Interviewer: The target is a putative SpoIIAA family protein from Gammaproteobacteria: MAEAKAIRMPRRFDYSSSGDFNLAVTNALGESSHIVLDGEVLDYIDSAGIGLLVMAQKRAQSQQAKVSMINLKPAILEILQLANLQKIIDIR

The starting binder is a nanobody of 116 residues: QLQLVESGGGLVQAGGSMRLSCAASGTISGYDMGWHRQAPGKQRELVAKIITGYEIYDDSVKGRFTISRDNTKNTVYLQMNSLKVEDTAVYYCAATRKDGGTPDYWGQGTQVTVSS

In silico complex, binder last:
């Protein structure tokens, strides 16, 4: 349980992602207290996608776990920073 | 009753590559498929899991291992690149019903040995 578990984010992250993403978060939290969202291929996110990230962090926090993000493309990072996600999710 | 049989293990030098296969006796489309490993003296741990639309990896293998599935052949694969001695373990295929619980079915395992 000490090793972080990485979830490879899809190319497009929007409302249609919700059920599968929530299941992926549930699976990762069952294996680790540190979830890493890998944004290497992530090209698109909207307000629904941002909401999913906020809720994932809230779920993790309720279990004394944390969510961090890595490999974000500059355009995606800018969108998340405008939404102040860096205040609640560790973005590296 | 789903039966899972792993193959493709063996001896490989560090830095090398190996591909594991897991053949299922029936339809796998209803399951989340994964690979676990058990190194000597350690507990079995999740290596990779494929869920609709998402792949989950242990951080130690991220970027080196890739899980994939072929539902038409009822087969799951683990492509392992840039292998390290620490990857030495028995690798098990596992099938989990889509509620995110513990695996319902396990294979018998295939040994992977990475030599320096």
């Amino acid at each position: 349980m000490a090793e972080a578990k990485a979830i490879r984010m899809p190319r497009r992250f929007d409302y249609s992602s919700s059920g599968d993403f929530n299941l992926a978060v549930t699976n990762a939290l069952g294996e680790s207290s540190h979830i890493v969202l890998d944004g290497e291929v992530l090209d698109y996110i909207d307000s629904a996608g941002i909401g999913l990230l906020v809720m994932a962090q809230k779920r993790a926090q309720s279990q004394q776990a944390k969510v961090s993000m890595i490999n974000l493309k500059p355009a995606i990072l800018e969108i998340l920073q405008l939404a102040n996600l860096q205040k609640i999710i560790d973005i590296r | 009753q789903l039966q899972l049989v792993e193959s493709g293990g063996g001896l490989v030098q560090a830095g090398g590559s190996m591909r594991l296969s897991c053949a299922a006796s029936g339809t796998i489309s209803g399951y989340d498929m994964g690979w676990h490993r058990q190194a000597p003296g350690k507990q079995r741990e999740l290596v990779a899991k494929i869920i609709t639309g998402y792949e989950i990896y242990d951080d130690s293998v991220k970027g080196r291992f890739t899980i994939s599935r072929d539902n038409t052949k009822n087969t799951v694969y683990l492509q392992m690149n840039s292998l390290k001695v620490e990857d030495t373990a028995v690798y098990y295929c596992a099938a989990t019903r889509k509620d995110g619980g513990t695996p319902d079915y396990w294979g018998q395992g295939t040994q992977v040995t990475v030599s320096s």

Where do they meet?

Designer: With each chain numbered sequentially, the binder's CDR2 and adjoining framework run along the target at A4, A6 and R8, joined by backbone hydrogen bonds. Binder side chains also cover a target helix from D20 to E31. All structures here, and all judgments of whether binding rises, falls or holds, are computed rather than measured.

Interviewer: Binder G53, in CDR2, only grazes target P10. Is G53→Y predicted to gain or lose affinity?

Designer: Likely to lose a great deal. The design has no reliable predicted pose. The ring may not fit, or the loop may need glycine's flexibility.

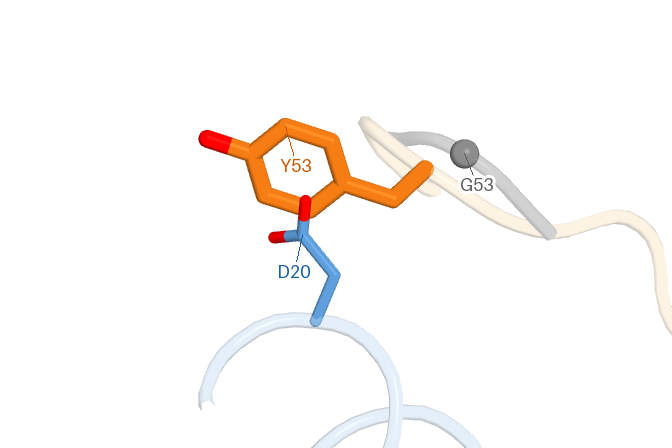
G53→Y is overlaid on the starting pose near target D20, with the old side chain gray, the new one orange and target residues blue. In every panel, a dashed line is a polar contact in that particular model; the text counts only contacts that most of the models share.

Interviewer: Binder I56, also in CDR2, rests on target A24. Does I56→M make a better or a worse binder?

Designer: A worse one, by prediction. Methionine reaches target K5 and A28 instead, while binder D58 loses its packing against target E3 and K5. The longer chain may disturb that neighboring patch.

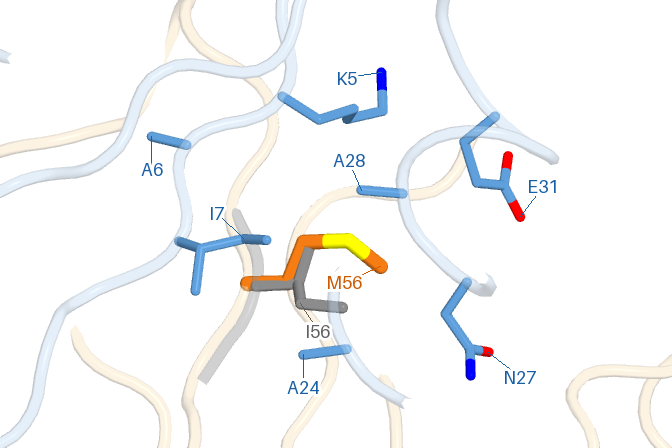
I56→M is shown with target K5, A24 and A28.

Interviewer: Would I56→P, at that same contact with target A24, be worth keeping?

Designer: No, predicted binding declines sharply, and no dependable complex emerges. Binder E55 and Y57, on either side, bond to the target's backbone, and proline probably distorts that stretch.

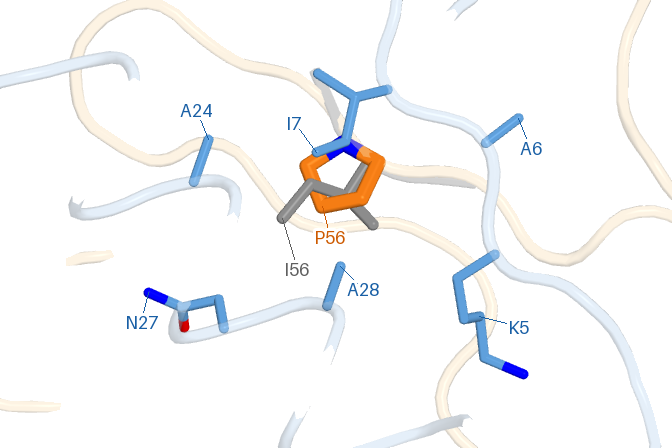
I56→P is overlaid on the starting pose near target A6, I7 and A24.

Interviewer: Binder Y54, in CDR2, sits among target I7, P10, D20, F21 and A24. Is Y54→F expected to gain or lose affinity?

Designer: It is predicted to gain, and becomes the incumbent, the design that further replacements build on. Phenylalanine keeps those contacts and adds target F13 and S17, although binder D59 now lies near the like-charged target E3. Shedding the hydroxyl probably lets the ring settle into this largely hydrophobic pocket.

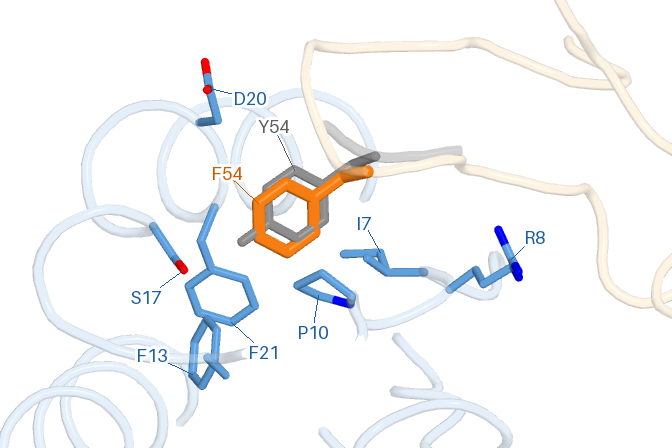
Y54→F is shown among target I7, P10, F13, S17 and F21.

Interviewer: With binder F54 in that pocket, is F54→D better or worse?

Designer: Far worse in the prediction, with no convincing placement on the target. Aspartate removes the ring and would put a charge among nonpolar side chains, both probably costly.

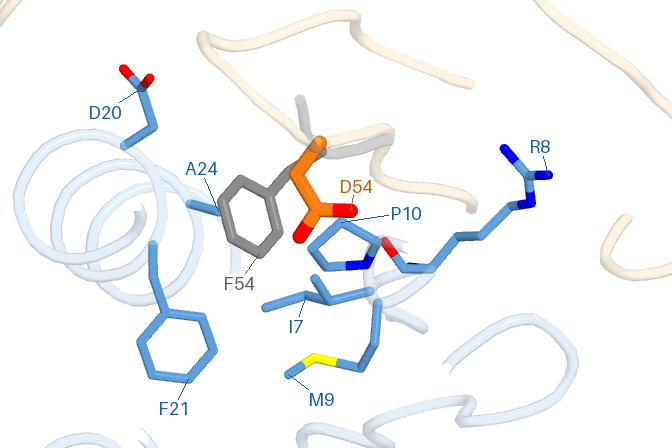
F54→D is overlaid on the incumbent's pose near target I7, P10, D20 and F21.

Interviewer: Binder Y57, in CDR2, shares a backbone hydrogen bond with target A6. Is Y57→T worth adopting?

Designer: No, computed binding falls steeply and the pose becomes uncertain. The contacts don't explain this, since threonine offers the same backbone groups. Perhaps the tyrosine supports the binder's own structure.

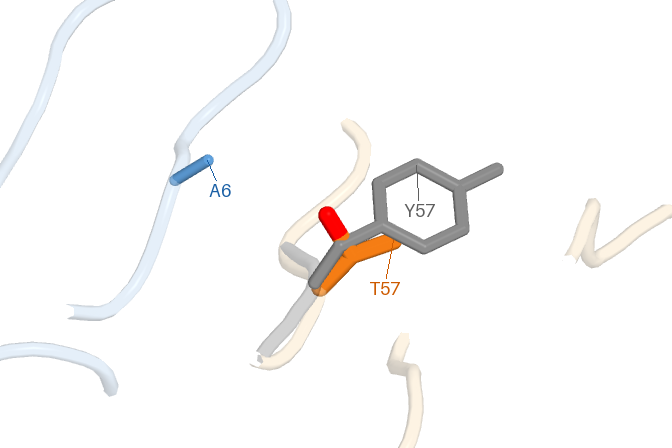
Y57→T is shown beside target A6.

Interviewer: Back to binder F54, enclosed by target residues including I7, F13 and F21. Is F54→W predicted to raise or lower affinity?

Designer: It is predicted to lower it greatly, and no trustworthy pose remains. Tryptophan is aromatic too, but its double ring is presumably too large for the pocket.

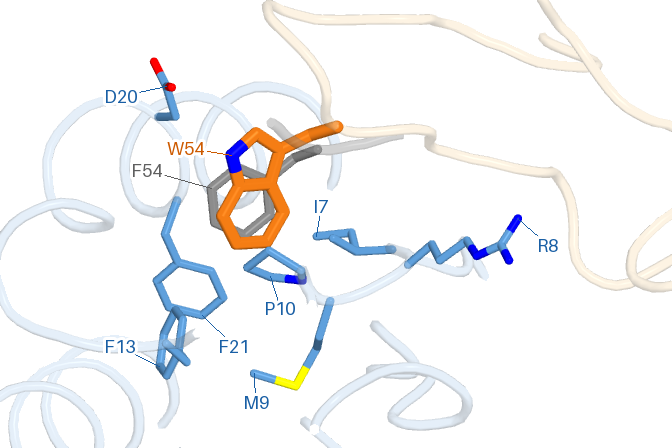
F54→W is shown among target I7, P10, F13 and F21.

Interviewer: Binder D58, at the end of CDR2, forms a salt bridge with target K5 and lies against the like-charged target E3. Does D58→Y give a better or a worse binder?

Designer: A much worse one is predicted, without a settled binding mode. The lost salt bridge or the ring's bulk could be responsible, and this design alone can't separate them.

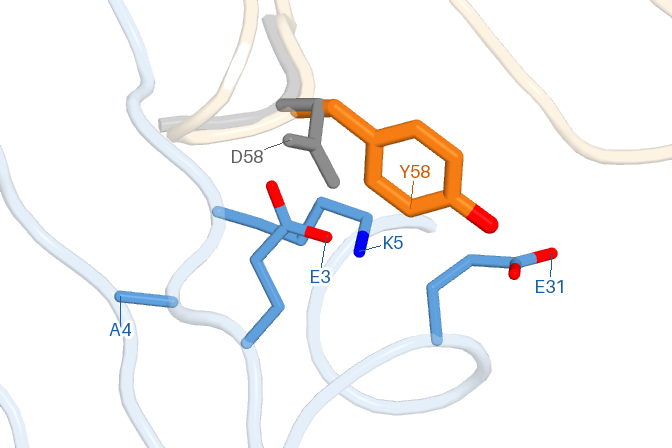
D58→Y is shown with target E3, A4, K5 and E31.

Interviewer: Binder K49, in CDR2, lies against target N27 and hydrogen bonds to it. Would you keep K49→Y?

Designer: No, expected binding drops heavily, and the complex can't be placed with confidence. A rigid ring probably can't reproduce the bond made by lysine's slender, flexible chain.

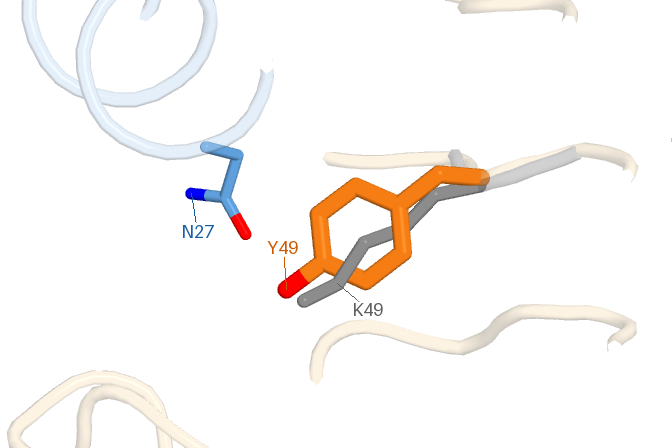
K49→Y is overlaid on the incumbent's pose beside target N27.

Interviewer: Binder F54 touches target D20 as well as the pocket's nonpolar lining. Does F54→E gain or lose modelled affinity?

Designer: It is predicted to lose a lot, again with no credible pose. Glutamate's extra length over aspartate offers no rescue, which suggests that the pocket disfavors a buried negative charge, especially beside target D20.

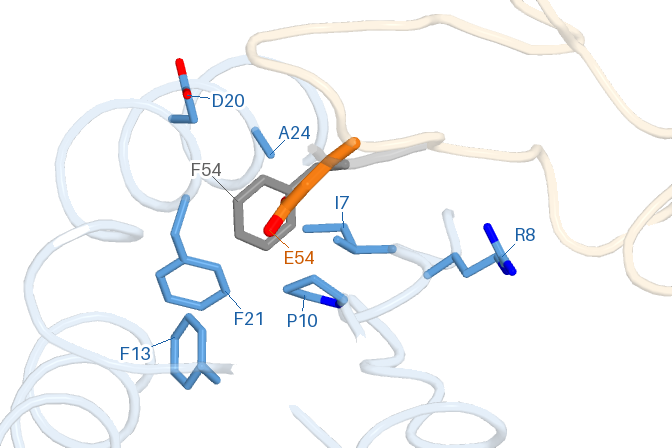
F54→E is overlaid on the incumbent's pose near target I7, F13, D20 and F21.

Interviewer: Is the binder better or worse with K49→H, at the hydrogen bond to target N27?

Designer: Far worse, as modelled, and its position on the target is unresolved. Histidine can form hydrogen bonds, but it is shorter and mostly neutral. Taken with tyrosine, it suggests that lysine's reach, flexibility or charge matters.

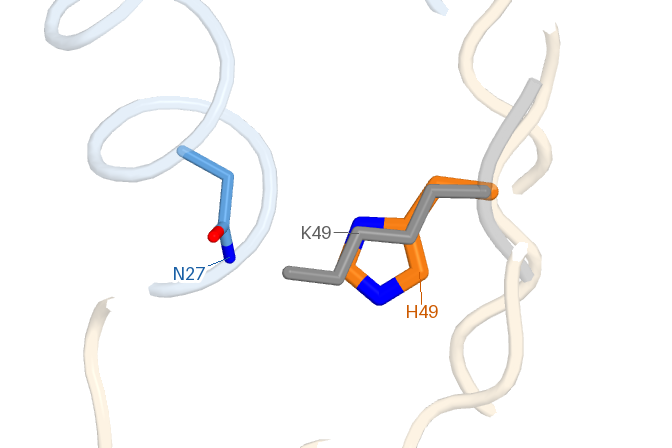
K49→H is shown beside target N27.

Interviewer: Binder G101, in CDR3, has no consistent contact with the target. Would G101→V be worth keeping?

Designer: Yes, predicted binding improves, and V101 joins F54 in the incumbent. Valine rests against target N27, probably extending the contact surface along the helix. It may also steady the loop.

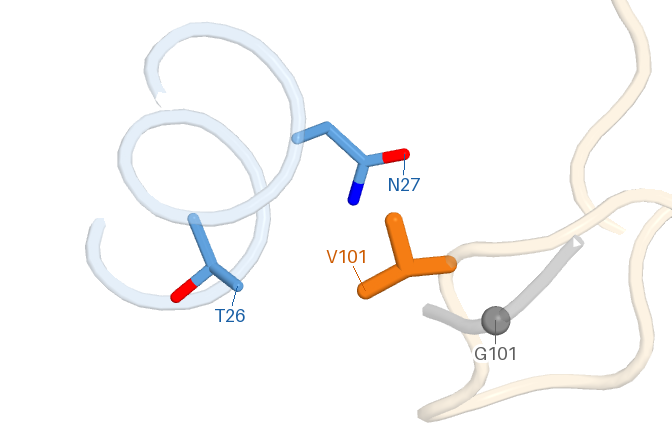
G101→V is shown with target T26 and N27.

Interviewer: Binder I51, in CDR2, now spans target D20, L23, A24 and N27. Is I51→L expected to gain or lose affinity?

Designer: Likely neither; predicted affinity holds, and the incumbent keeps isoleucine. Leucine retains only target L23, and binder F54 loses touch with target S17. A similar hydrophobic volume may be enough here, even with a looser fit.

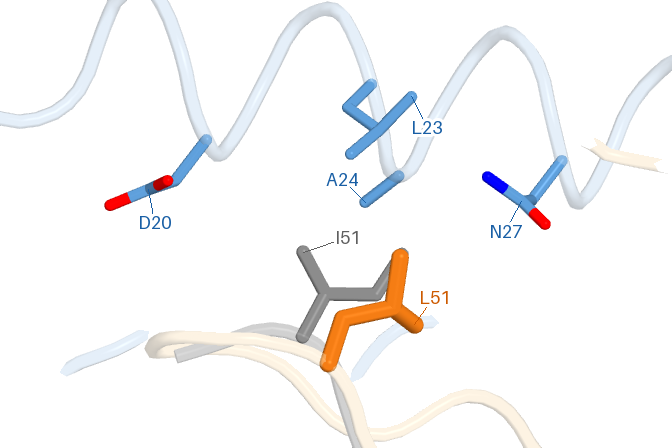
I51→L is shown against target D20, L23, A24 and N27.

Interviewer: Binder D58 still pairs with target K5, next to target E3. Does D58→P make the binder better or worse?

Designer: Neither; it stays comparable in the prediction, so D58 remains. Proline only brushes target E3, A4 and K5. Binder D59 and S60 gain backbone hydrogen bonds to target E3, though binder E45 comes near that like charge. Binder L46 loses its packing with target E31, as do binder I51 and V101 with target N27. These shifts may offset each other. The salt bridge appears dispensable, making bulk the likelier problem with tyrosine.

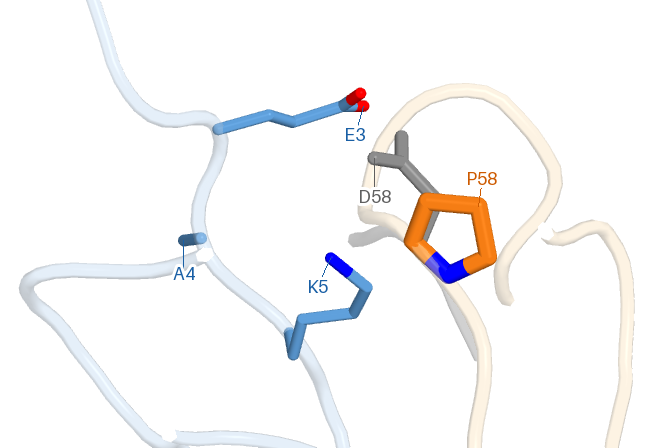
D58→P is shown with target E3, A4 and K5.

Interviewer: Binder E55, in CDR2, meets target R8 through packing, a backbone hydrogen bond and a salt bridge. Is E55→Q worth adopting?

Designer: Not especially; computed binding barely changes, and E55 stays. Glutamine gives up the salt bridge but preserves the packing and backbone bond, which seem to matter more than the charge.

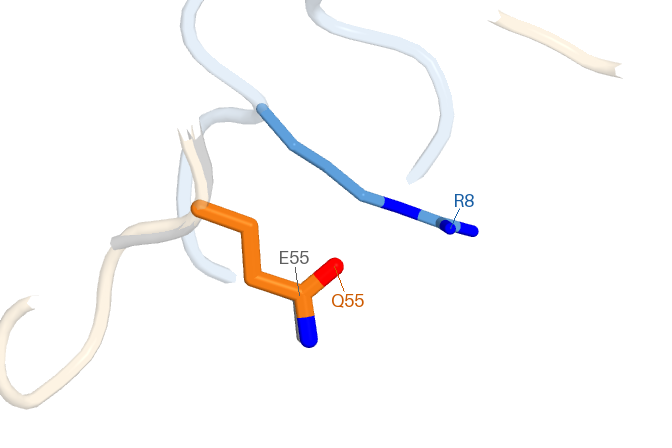
E55→Q is shown beside target R8.

Interviewer: Binder I51 covers the target helix around L23 and A24. Is I51→D predicted to raise or lower affinity?

Designer: It is expected to lower it severely, leaving no well-defined complex. Aspartate would replace hydrophobic packing with a charge near target D20, which probably explains why it fares so differently from leucine.

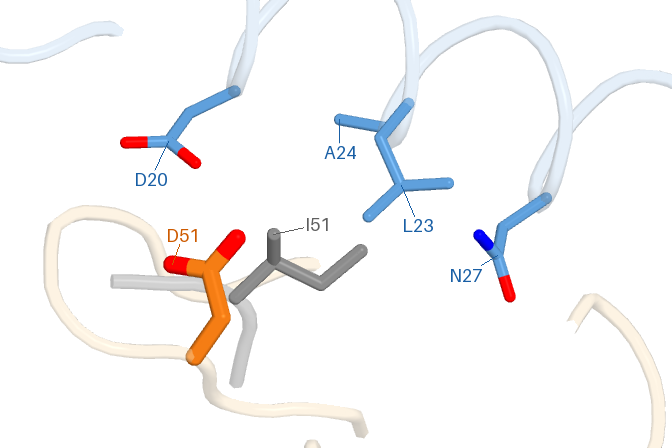
I51→D is overlaid on the incumbent's pose near target D20, L23, A24 and N27.

Interviewer: Binder T52, in CDR2, touches target D20 and hydrogen bonds to it. Does T52→G yield a better or a worse binder?

Designer: A better one, by prediction, so the incumbent takes on G52. Glycine loses the bond and hardly reaches target D20, so the contacts don't account for the gain. It may let the loop turn with less strain.

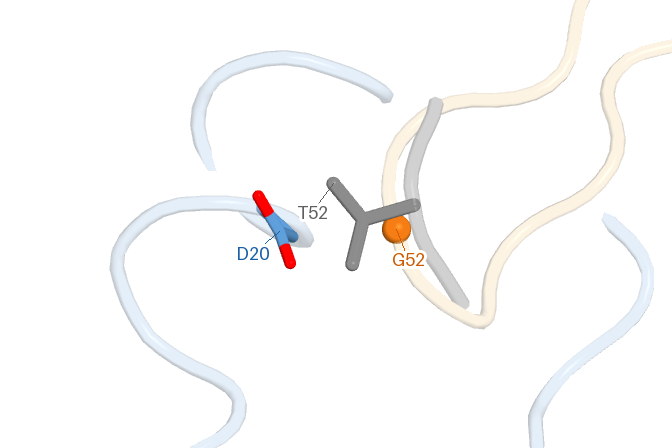
T52→G is shown beside target D20.

Interviewer: In this incumbent, binder I51 still contacts target D20, L23, A24 and N27. Would I51→W be worth keeping?

Designer: No, modelled binding declines drastically, with no reliable arrangement of the two proteins. Since leucine is tolerated, tryptophan probably exceeds the space against the helix.

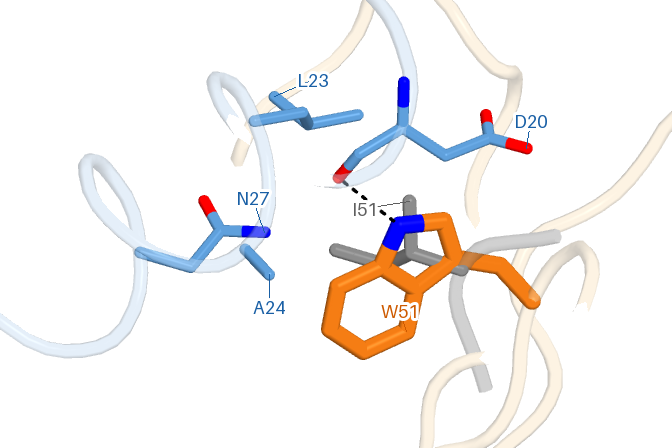
I51→W is shown with target D20, L23, A24 and N27.

Interviewer: Binder D99, in CDR3, just skims target L23. Is D99→S expected to gain or lose affinity?

Designer: Likely neither; computed affinity is about level, and D99 stays. Serine makes the same glancing contact, so this position probably contributes little.

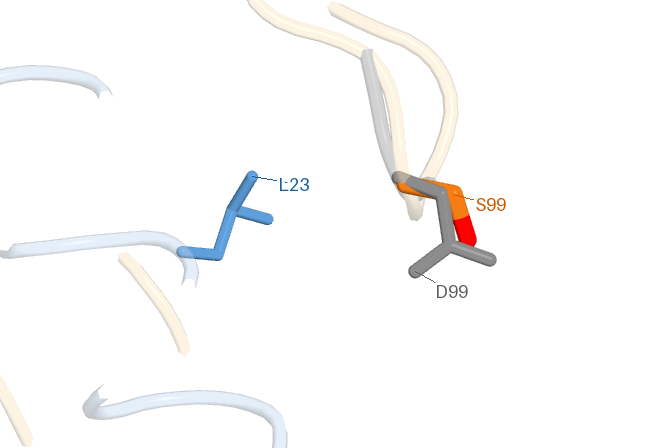
D99→S is shown beside target L23.

Interviewer: Which design ranks best overall?

Designer: The one carrying T52→G, Y54→F and G101→V: QLQLVESGGGLVQAGGSMRLSCAASGTISGYDMGWHRQAPGKQRELVAKIIGGFEIYDDSVKGRFTISRDNTKNTVYLQMNSLKVEDTAVYYCAATRKDGVTPDYWGQGTQVTVSS

It is predicted to bind far better than the start, and its interface is modelled with confidence.

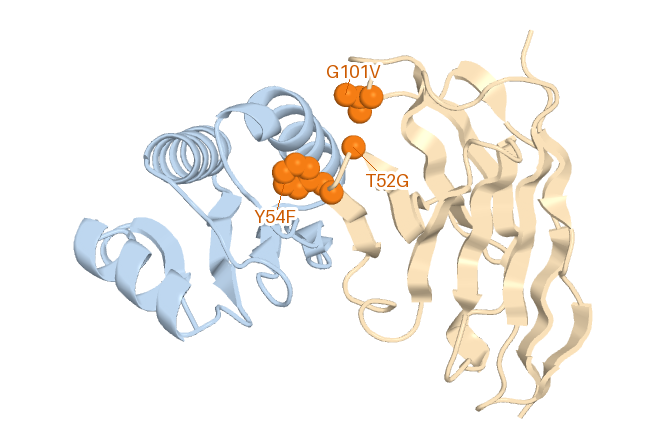
The whole final complex shows the target in pale blue and the binder in pale orange, with orange spheres marking T52→G, Y54→F and G101→V.

Interviewer: What does this target want from a binder?

Designer: The predictions favor phenylalanine at binder position 54, filling the pocket around target I7, M9, P10, F13 and F21. Along the target helix, they favor a medium aliphatic side chain at binder 51, isoleucine at 56, and lysine at 49 and valine at 101 against target N27. Glycine suits binder positions 52 and 53.

They also favor keeping the backbone pairing of binder E55, Y57 and D59 with target R8, A6 and A4, with tyrosine retained at 57. The salt bridges from binder 55 and 58 appear negotiable. Framework contacts from binder L46 to target E31, and from binder K62 to target A6 and D38, are present in the best design, though no replacement tests them.

On the binder, the predictions argue against negative charge or tryptophan at 51 and 54, tyrosine at 49, 53 and 58, histidine at 49, methionine or proline at 56, and threonine at 57.